The target was a PDZ domain-containing protein: MAQDQDGHRQQDSHVMQAVSLNDMECDHLAALATRQVKIKRDPVYGFGFIAGGEKPVIVRAVSPGGPSEGRLIPGDQILAINDEGVSSVPRERVIDLVR

The starting antibody Fv, with its heavy (HC) and light (LC) chains each numbered sequentially, was: VH: QITLKESGPTLVKPTQTLTLTCTVSGFSLTYYGVNWIRQPPGKALEWLGVINYDDSTNYNAAFMSRLTITKDNSKNQVVLTMNNMDPVDTATYYCARNGPDIGFKYFDYWGQGTLVTVSS VL: DIQMTQSPSSLSASVGDRVTITCKASQDIIHLLAWYQQKPGKAPKLLIYDASTRATGVPDRFSGSGYGTDFTFTISSLQPEDIATYFCQQYVLYPATFGQGTKLEIK

Predicted complex (target, then binder):
């Protein structure tokens, strides 16, 4: 990916907080199961995951061999991106955060 | 109402440069990537490349030496430039929007397509 | 690049028939597969994404299944308006790649 003309507008990596919804069948364990992961862009895979929805943002796929393998799991809810919570924000804000 | 529309149709001579403009409406190029895909007569679709919402591009390696995709978010325009056209490049060219998910995607809305003919 | 191979290349069926089209990927694409319908002279239309999820407004007679490398697209009861070519597409890796298509005719 080419750097834009502003020099630092696009980040190579993002820090995400995620929790597996399968482990969340019991509501009281949510905060204890939260993971913090760093995901770096790859020229072929991108970030190597697909997430859909909003309120909440759910990981739908993780590419085998990509930068998210071993870090995110299908079904994970993304709770925060770069320390900003995303559980109640619209899709457009989520997009802004992963620029 | 989400729409995409390719400029054209276009007749191009061999070795000339093709320029196609995709004009979009009903969504913002700052929130959706737009792809170029072509279909030679009677043949399979071929993905050419994408310009993403963050201005990054990905190109099919088979075309990347002669292919450039740019955009102007304020004009709702995505531009394909393809150098050194050859008769085998004759095809219908489509622009298509990425689906709403975050990540590498399927294409949820397509333009009507524009025929590009490359002949002497 | 990931090759996508469809079978059959063409088929004829009667109204009301169950139609099945397969798509095989040259490597694991998990469930990142879409199906498109392309009617003569028109752009492709998205029918199915994530192997089995119908796009908005797509009739229930269209369905998909599969995971990994082997995928199936089914029309449960063929209608006259379903005359089209059907394509699969993977989106696990760049470049996006498409199957060669299956031309469906009503006999």
């Amino acid at each position: 990916m080419a750097q834009d003309q502003d020099g630092h507008r696009q980040q190579d990596s993002h820090v995400m907080q995620a929790v597996s919804l399968n482990d969340m069948e019991c509501d009281h364990l949510a905060a204890l199961a939260t993971r913090q992961v760093k995901i770096k862009r790859d020229p072929v895979y991108g970030f190597g995951f697909i997430a859909g929805g909003e309120k909440p943002v759910i990981v739908r796929a993780v590419s085998p061999g990509g930068p998210s393998e071993g870090r995110l799991i299908p079904g994970d809810q993304i709770l925060a991106i770069n320390d900003e919570g995303v559980s109640s924000v619209p899709r457009e804000r989520v997009i802004d955060l992963v620029r | 109402q989400i729409t995409l529309k390719e400029s054209g149709p276009t007749l191009v001579k061999p070795t000339q440069t093709l320029t196609l403009t995709c004009t979009v409406s009903g969504f913002s190029l700052t929130y959706y990537g737009v792809n170029w895909i072509r279909q030679p007569p009677g043949k399979a679709l071929e993905w050419l490349g994408v310009i993403n919402y963050d201005d990054s591009t990905n190109y099919n390696a088979a075309f990347m030496s002669r292919l450039t995709i740019t955009k102007d978010n304020s004009k709702n325009q995505v531009v394909l430039t393809m150098n050194n056209m050859d008769p085998v490049d004759t095809a219908t060219y489509y622009c298509a929007r990425n689906g709403p998910d975050i990540g590498f995607k399927y294409f949820d809305y397509w333009g009507q397509g524009t025929l590009v003919t490359v002949s002497s | 690049d990931i090759q996508m191979t469809q079978s059959p290349s063409s088929l004829s069926a009667s109204v009301g028939d169950r139609v099945t089209i397969t798509c095989k990927a040259s490597q694991d694409i998990i469930h990142l597969l879409a199906w498109y319908q392309q009617k003569p002279g028109k752009a492709p239309k998205l029918l199915i994404y994530d192997a089995s999820t119908r796009a908005t407004g797509v009739p229930d007679r269209f369905s998909g299944s599969g995971y990994g490398t082997d995928f199936t697209f089914t029309i449960s009861s063929l209608q006259p308006e379903d005359i089209a070519t059907y394509f699969c597409q993977q989106y696990v890796l760049y470049p996006a790649t498409f199957g060669q298509g299956t031309k469906l005719e009503i006999k």

All structures described here were computed models, and all binding outcomes were predictions rather than measurements.

## LC Leu93Arg

LC Leu93, in CDR-L3, rested against target Tyr45. The Leu93Arg mutant was predicted to bind more avidly than the starting antibody and became the baseline. Arginine reached both Val44 and Tyr45, suggesting that its longer side chain covered this target loop more fully.

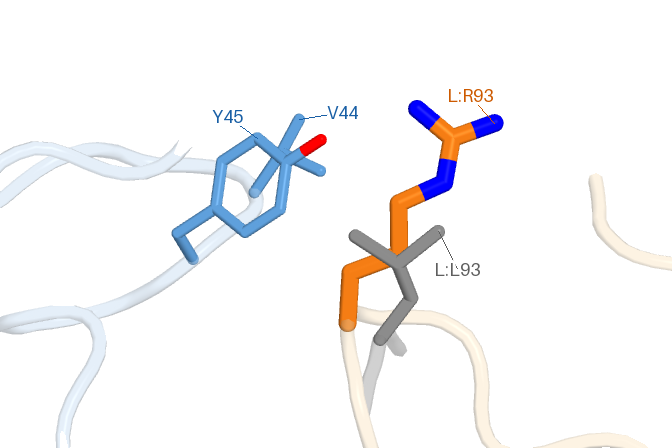
LC Leu93Arg beside Val44 and Tyr45, with the old side chain gray, the new one orange and target residues blue. Here and below, any dashes link polar atoms that lie close in one sampled model; the discussion ignores those that don't recur across predictions.

## HC Ser56Thr + Gly103Asp

HC Ser56 grazed target Arg41, and HC Gly103, in CDR-H3, grazed target Phe49 and Ile50. Ser56Thr + Gly103Asp strengthened the modelled interaction, and both mutations were kept. Threonine made no lasting contact, whereas aspartate met target Gly46 and Phe47 and hydrogen-bonded to the backbone of Phe47 and Gly48. HC Tyr31 gained bonds to target Arg91 and Asp96, while HC Ile102 lost some packing. Aspartate was the likelier contributor, but it was not tested alone.

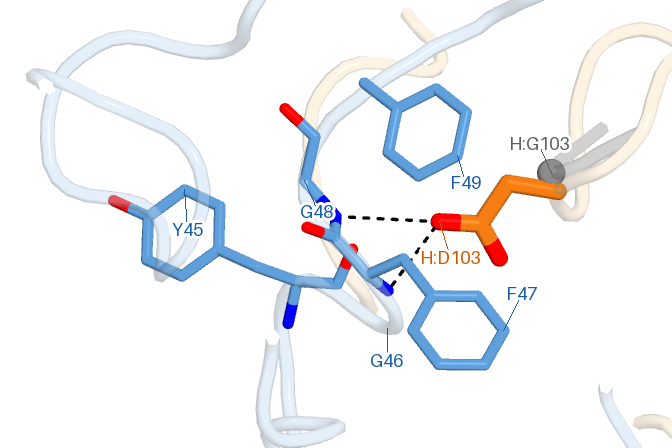
HC Gly103Asp beside target residues Tyr45 to Phe49.

## HC Phe104Ala

HC Phe104 only brushed target Val44 and Tyr45. With Phe104Ala, the complex was expected to be more stable, and this mutant became the baseline. Alanine settled against target Ile50, HC Asp101 against target Arg60, and HC Lys105 bonded to the target's Tyr45 backbone, although HC Asp103 lost its contacts with target Gly46 and Gly48. Removing a bulky, little-used ring probably let CDR-H3 seat better.

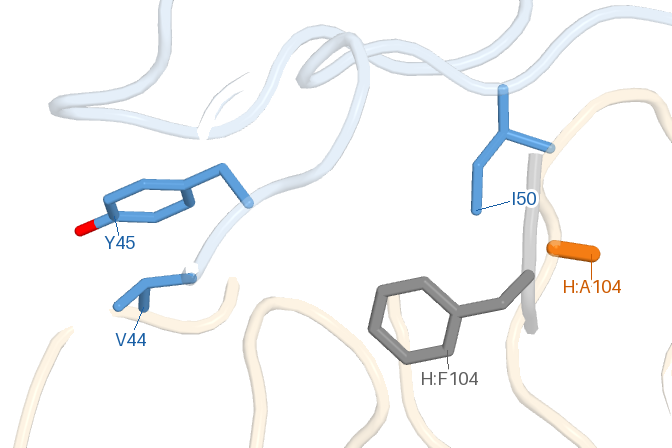
HC Phe104Ala with target Val44, Tyr45 and Ile50.

## HC Tyr53Asp + LC Tyr94Asp

HC Tyr53 lay against target Ile95 and Val98 and made a backbone hydrogen bond to Arg99, while LC Tyr94 covered target Val44. Once both became aspartate, the predicted grip was far looser, and the pair was rejected. HC Asp53 scarcely reached the target, and LC Asp94 kept only the backbone bond to Val44. Short, charged side chains probably suited these nonpolar patches poorly, though their effects could not be separated.

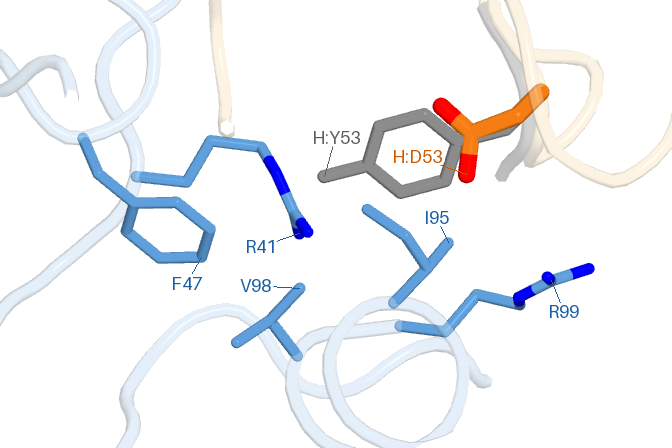
HC Tyr53Asp with target Ile95, Val98 and Arg99.

## HC Asp101Glu

HC Asp101 touched target Ile50 and formed a salt bridge with Arg60. The Asp101Glu mutant was predicted to bind much as the baseline did and was not kept. Glutamate preserved the bridge and also reached target Ala51 and Gly52, suggesting that charge mattered more than length.

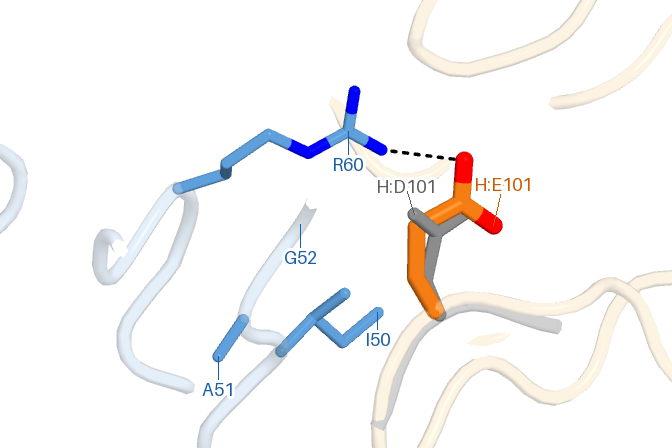
HC Asp101Glu with target Ile50, Ala51, Gly52 and Arg60.

## HC Asp54Thr + Thr56Asn

In CDR-H2, HC Asp54 formed a salt bridge with target Arg41 and touched Arg99, while HC Thr56 had no stable partner. Asp54Thr + Thr56Asn left the computed interaction about the same, and the baseline stood. Threonine retained the Arg99 contact and asparagine brushed Arg41. The lost bridge was apparently dispensable or compensated.

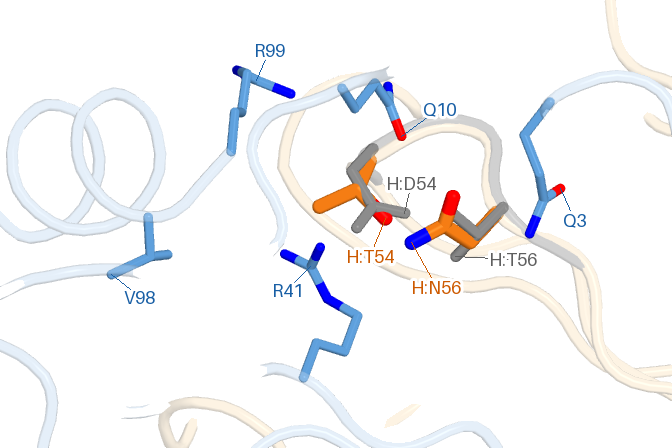
HC Asp54Thr + Thr56Asn with target Arg41, Val98 and Arg99.

## LC Val92Asp

LC Val92 held target Ser63 through packing and a backbone hydrogen bond. With Val92Asp, the complex was expected to be about as stable as before, so valine stayed. Aspartate replaced those contacts with its own hydrogen bond to Ser63, seemingly an even exchange.

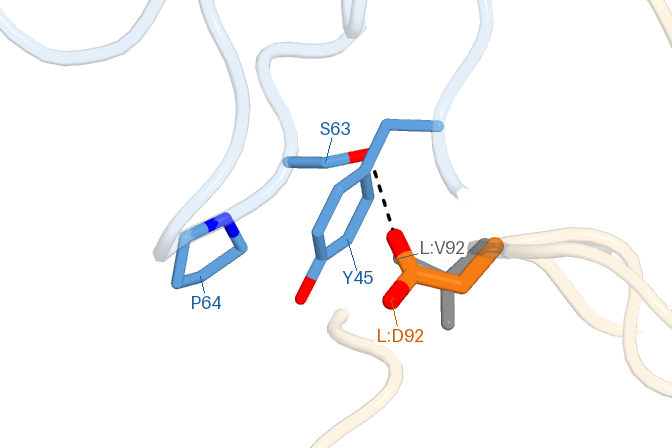
LC Val92Asp with target Tyr45, Ser63 and Pro64.

## HC Ile102Phe + LC Ile30Leu

HC Ile102 touched target Gly53 and Val94 and paired backbones with Ala51, while LC Ile30 touched target Pro64. Once Ile102Phe + Ile30Leu was introduced, the predicted grip loosened, and the pair was dropped. Leucine still met Pro64. Phenylalanine kept the backbone bond but shifted its packing to target Phe47, Phe49, Ala51, Ile95 and Val98. The ring may have crowded this pocket, although leucine could also have been responsible.

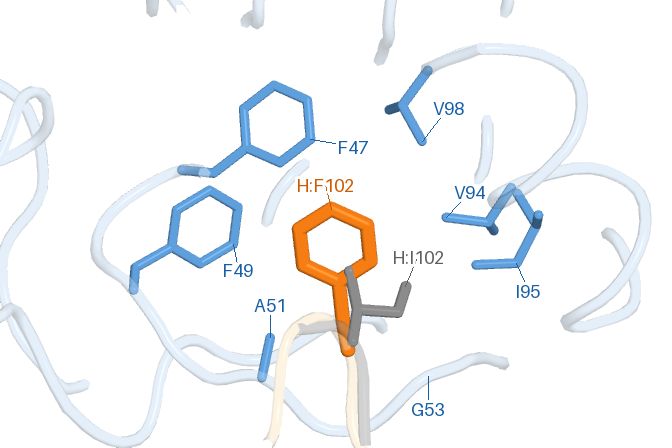
HC Ile102Phe with target Phe47, Phe49, Ala51, Ile95 and Val98.

## HC Asp103Val

HC Asp103 rested on target Phe47. The Asp103Val mutant was predicted to bind far less avidly than the baseline and was discarded. Valine touched both Phe47 and Phe49, so the contacts did not explain the loss. A branched, nonpolar group may have been ill-suited to the polar target backbone nearby.

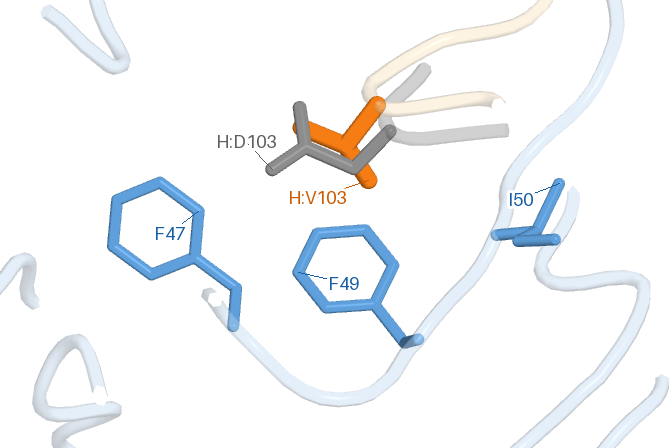
HC Asp103Val with target Phe47, Phe49 and Ile50.

## LC Val92Glu

LC Val92 sat against target Ser63. Val92Glu left the modelled interaction essentially unchanged and was not adopted. Glutamate kept valine's contacts, added a hydrogen bond to Ser63 and reached target Tyr45. The cost of ordering and desolvating it may have offset these gains.

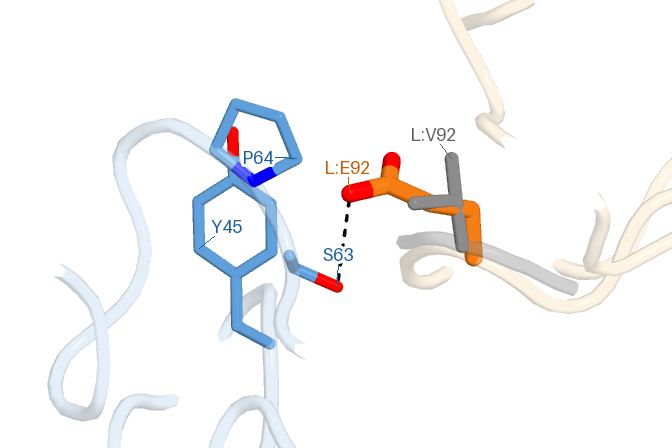
LC Val92Glu with target Tyr45, Ser63 and Pro64.

## HC Tyr53Asn + Asp103Leu

HC Tyr53 covered Ile95 and Val98 on the target helix, and HC Asp103 met target Phe47. With Tyr53Asn + Asp103Leu, the complex was expected to be less stable, and neither mutation was kept. Leucine reached target Phe47, Phe49 and Val98, but asparagine only skimmed Ile95, and HC Tyr31 lost its bonds to target Arg91 and Asp96. Losing the ring, the carboxylate or both could have accounted for the decline.

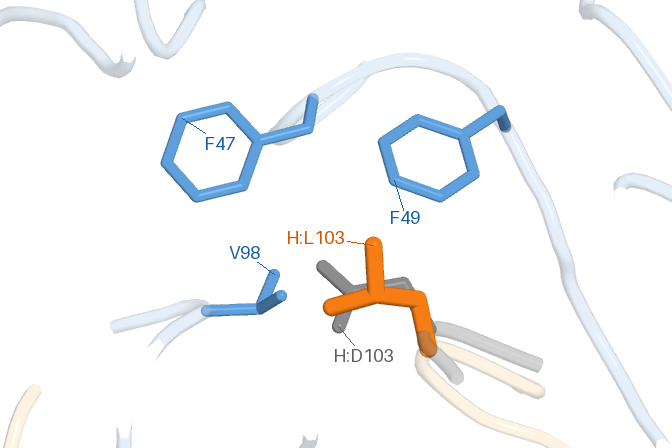
HC Asp103Leu with target Phe47, Phe49 and Val98.

## LC Ile30Tyr

LC Ile30, in CDR-L1, leaned on target Pro64. Once Ile30Tyr was made, the predicted grip was far looser, so isoleucine stayed. Tyrosine touched target Val62 as well as Pro64, while the distant HC Asp54 left target Arg99. These contacts offered no clear explanation, although the larger ring might have disturbed the antibody's seating.

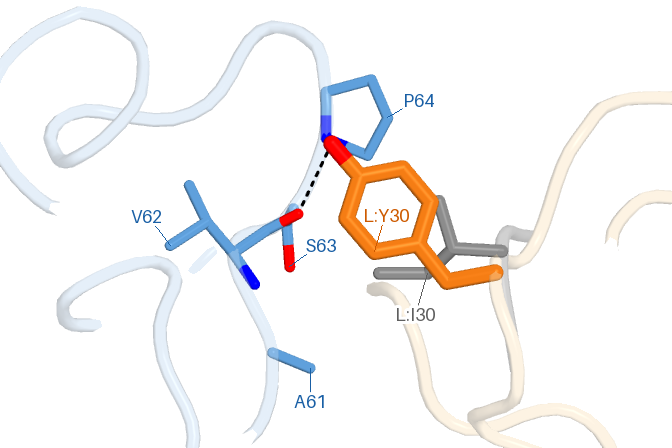
LC Ile30Tyr beside target residues Ala61 to Pro64.

## HC Ile102Leu

HC Ile102 contacted target Gly53 and Val94. The Ile102Leu mutant was predicted to bind about as avidly as the baseline and was set aside. Leucine packed against target Phe49 instead and preserved the backbone bond to Ala51, suggesting that the pocket accepted either aliphatic shape.

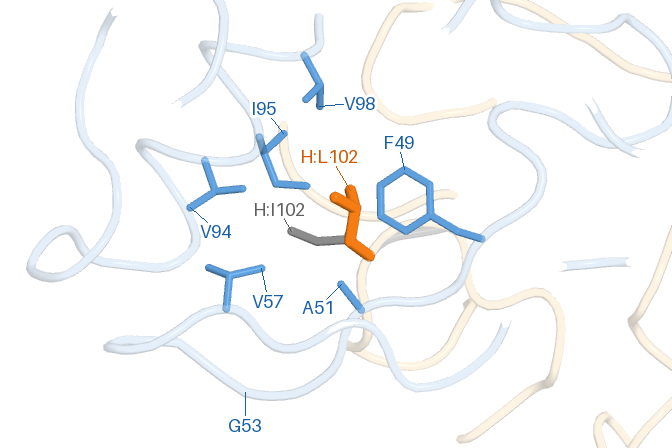
HC Ile102Leu with target Phe49, Ala51, Gly53 and Val94.

## HC Asp101Trp + Asp103Phe

HC Asp101 paired with target Arg60, and HC Asp103 touched target Phe47. Asp101Trp + Asp103Phe greatly weakened the predicted interaction and was rejected. The mutant could not be placed reliably on the target, leaving its contacts unknown. Two large rings in place of two small acids plausibly removed the salt bridge and overfilled the site.

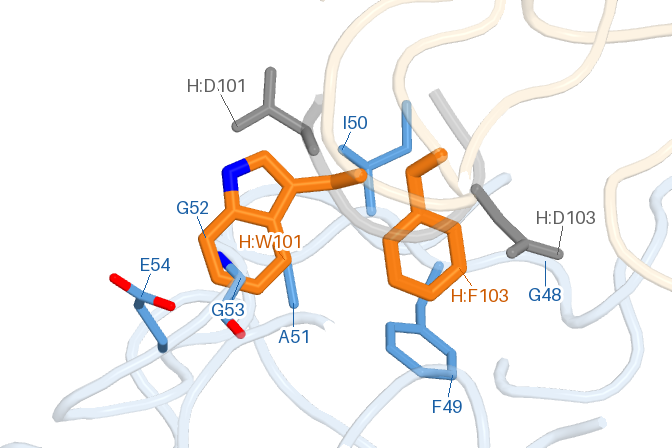
HC Asp101Trp + Asp103Phe superimposed on the baseline pose, beside target residues Gly48 to Glu54.

## LC His31Gln

LC His31 hydrogen-bonded to the backbone of target Arg60 and touched Ala61. With His31Gln, the complex was expected to be about equally stable, and histidine was retained. Glutamine lost the packing but kept the bond, which may have been the more useful contact.

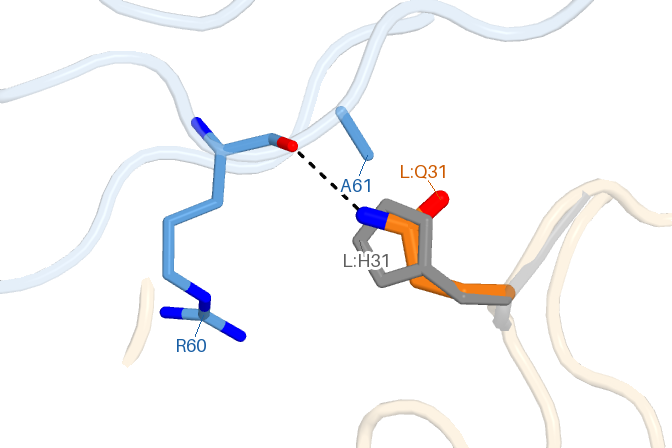
LC His31Gln with target Arg60 and Ala61.

## HC Thr30Asp + Thr56Leu

HC Thr30 bonded through its backbone to target Arg99, while HC Thr56 made no persistent contact. Once Thr30Asp + Thr56Leu was introduced, the predicted grip was about as tight as before, and the baseline stood. The bond survived, presumably because it required no particular side chain, and leucine met target Arg41 without evident benefit.

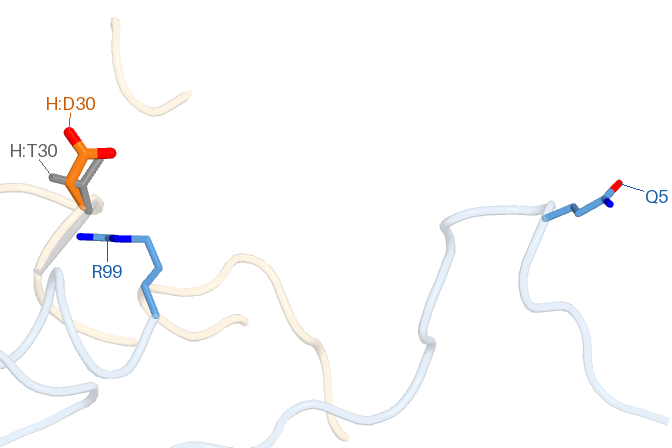
HC Thr30Asp with target Gln5 and Arg99.

## LC Tyr94Trp

LC Tyr94 lay against target Val44 and shared a backbone hydrogen bond with it. The Tyr94Trp mutant was predicted to bind much like the baseline and was not kept. Tryptophan retained the bond without the packing, suggesting that this side-chain contact contributed little.

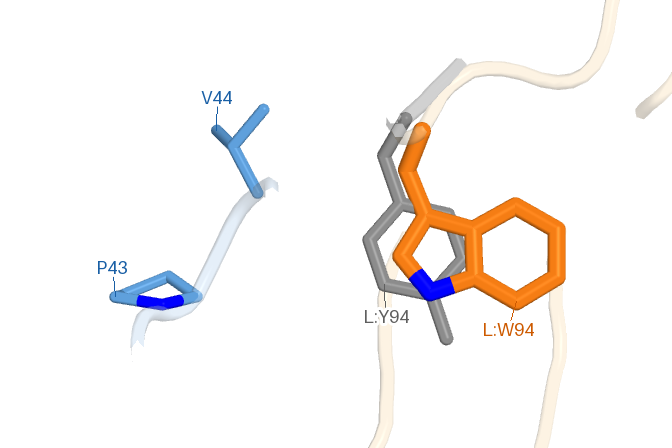
LC Tyr94Trp with target Pro43 and Val44.

## The resulting design

The best design combined LC Leu93Arg with HC Ser56Thr + Gly103Asp + Phe104Ala and was predicted to bind far better than the starting antibody.

Its sequence was: VH: QITLKESGPTLVKPTQTLTLTCTVSGFSLTYYGVNWIRQPPGKALEWLGVINYDDTTNYNAAFMSRLTITKDNSKNQVVLTMNNMDPVDTATYYCARNGPDIDAKYFDYWGQGTLVTVSS VL: DIQMTQSPSSLSASVGDRVTITCKASQDIIHLLAWYQQKPGKAPKLLIYDASTRATGVPDRFSGSGYGTDFTFTISSLQPEDIATYFCQQYVRYPATFGQGTKLEIK

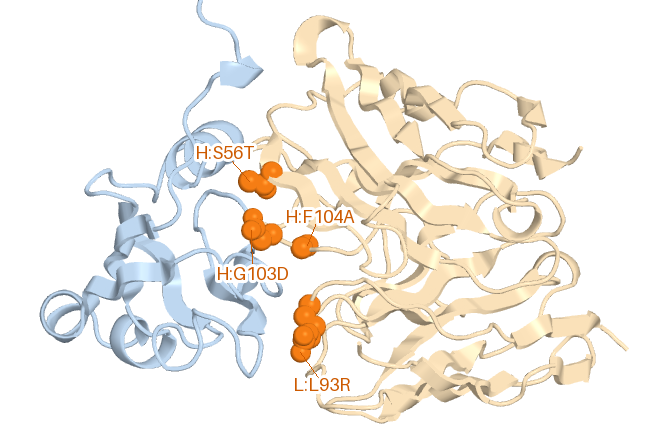
The final complex, with the target pale blue, the antibody pale orange and side chains that differ from the start as orange spheres.

The predictions favored a CDR-H3 with modest side chains lying along the target's Phe49 to Gly52 strand. This meant an acid at HC 101 for target Arg60, isoleucine or leucine at HC 102, aspartate at HC 103 beside target Phe47, and alanine rather than phenylalanine at HC 104. Around that core, the favored design placed HC Tyr31 and Tyr53 on the target helix, LC Arg93 across target Val44 and Tyr45, and LC Ile30 on target Pro64. HC 30, 54 and 56 and LC 31 and 92 tolerated the substitutions tried, and LC 94 accepted tryptophan.

The clearest things to avoid were valine at HC 103 and tyrosine at LC 30. Paired mutations also argued, less directly, against aromatic rings at HC 101 to 103 and short polar residues at HC 53. Additional contacts alone were a poor guide, since several mutated side chains touched more of the target while predicted binding stayed level or fell.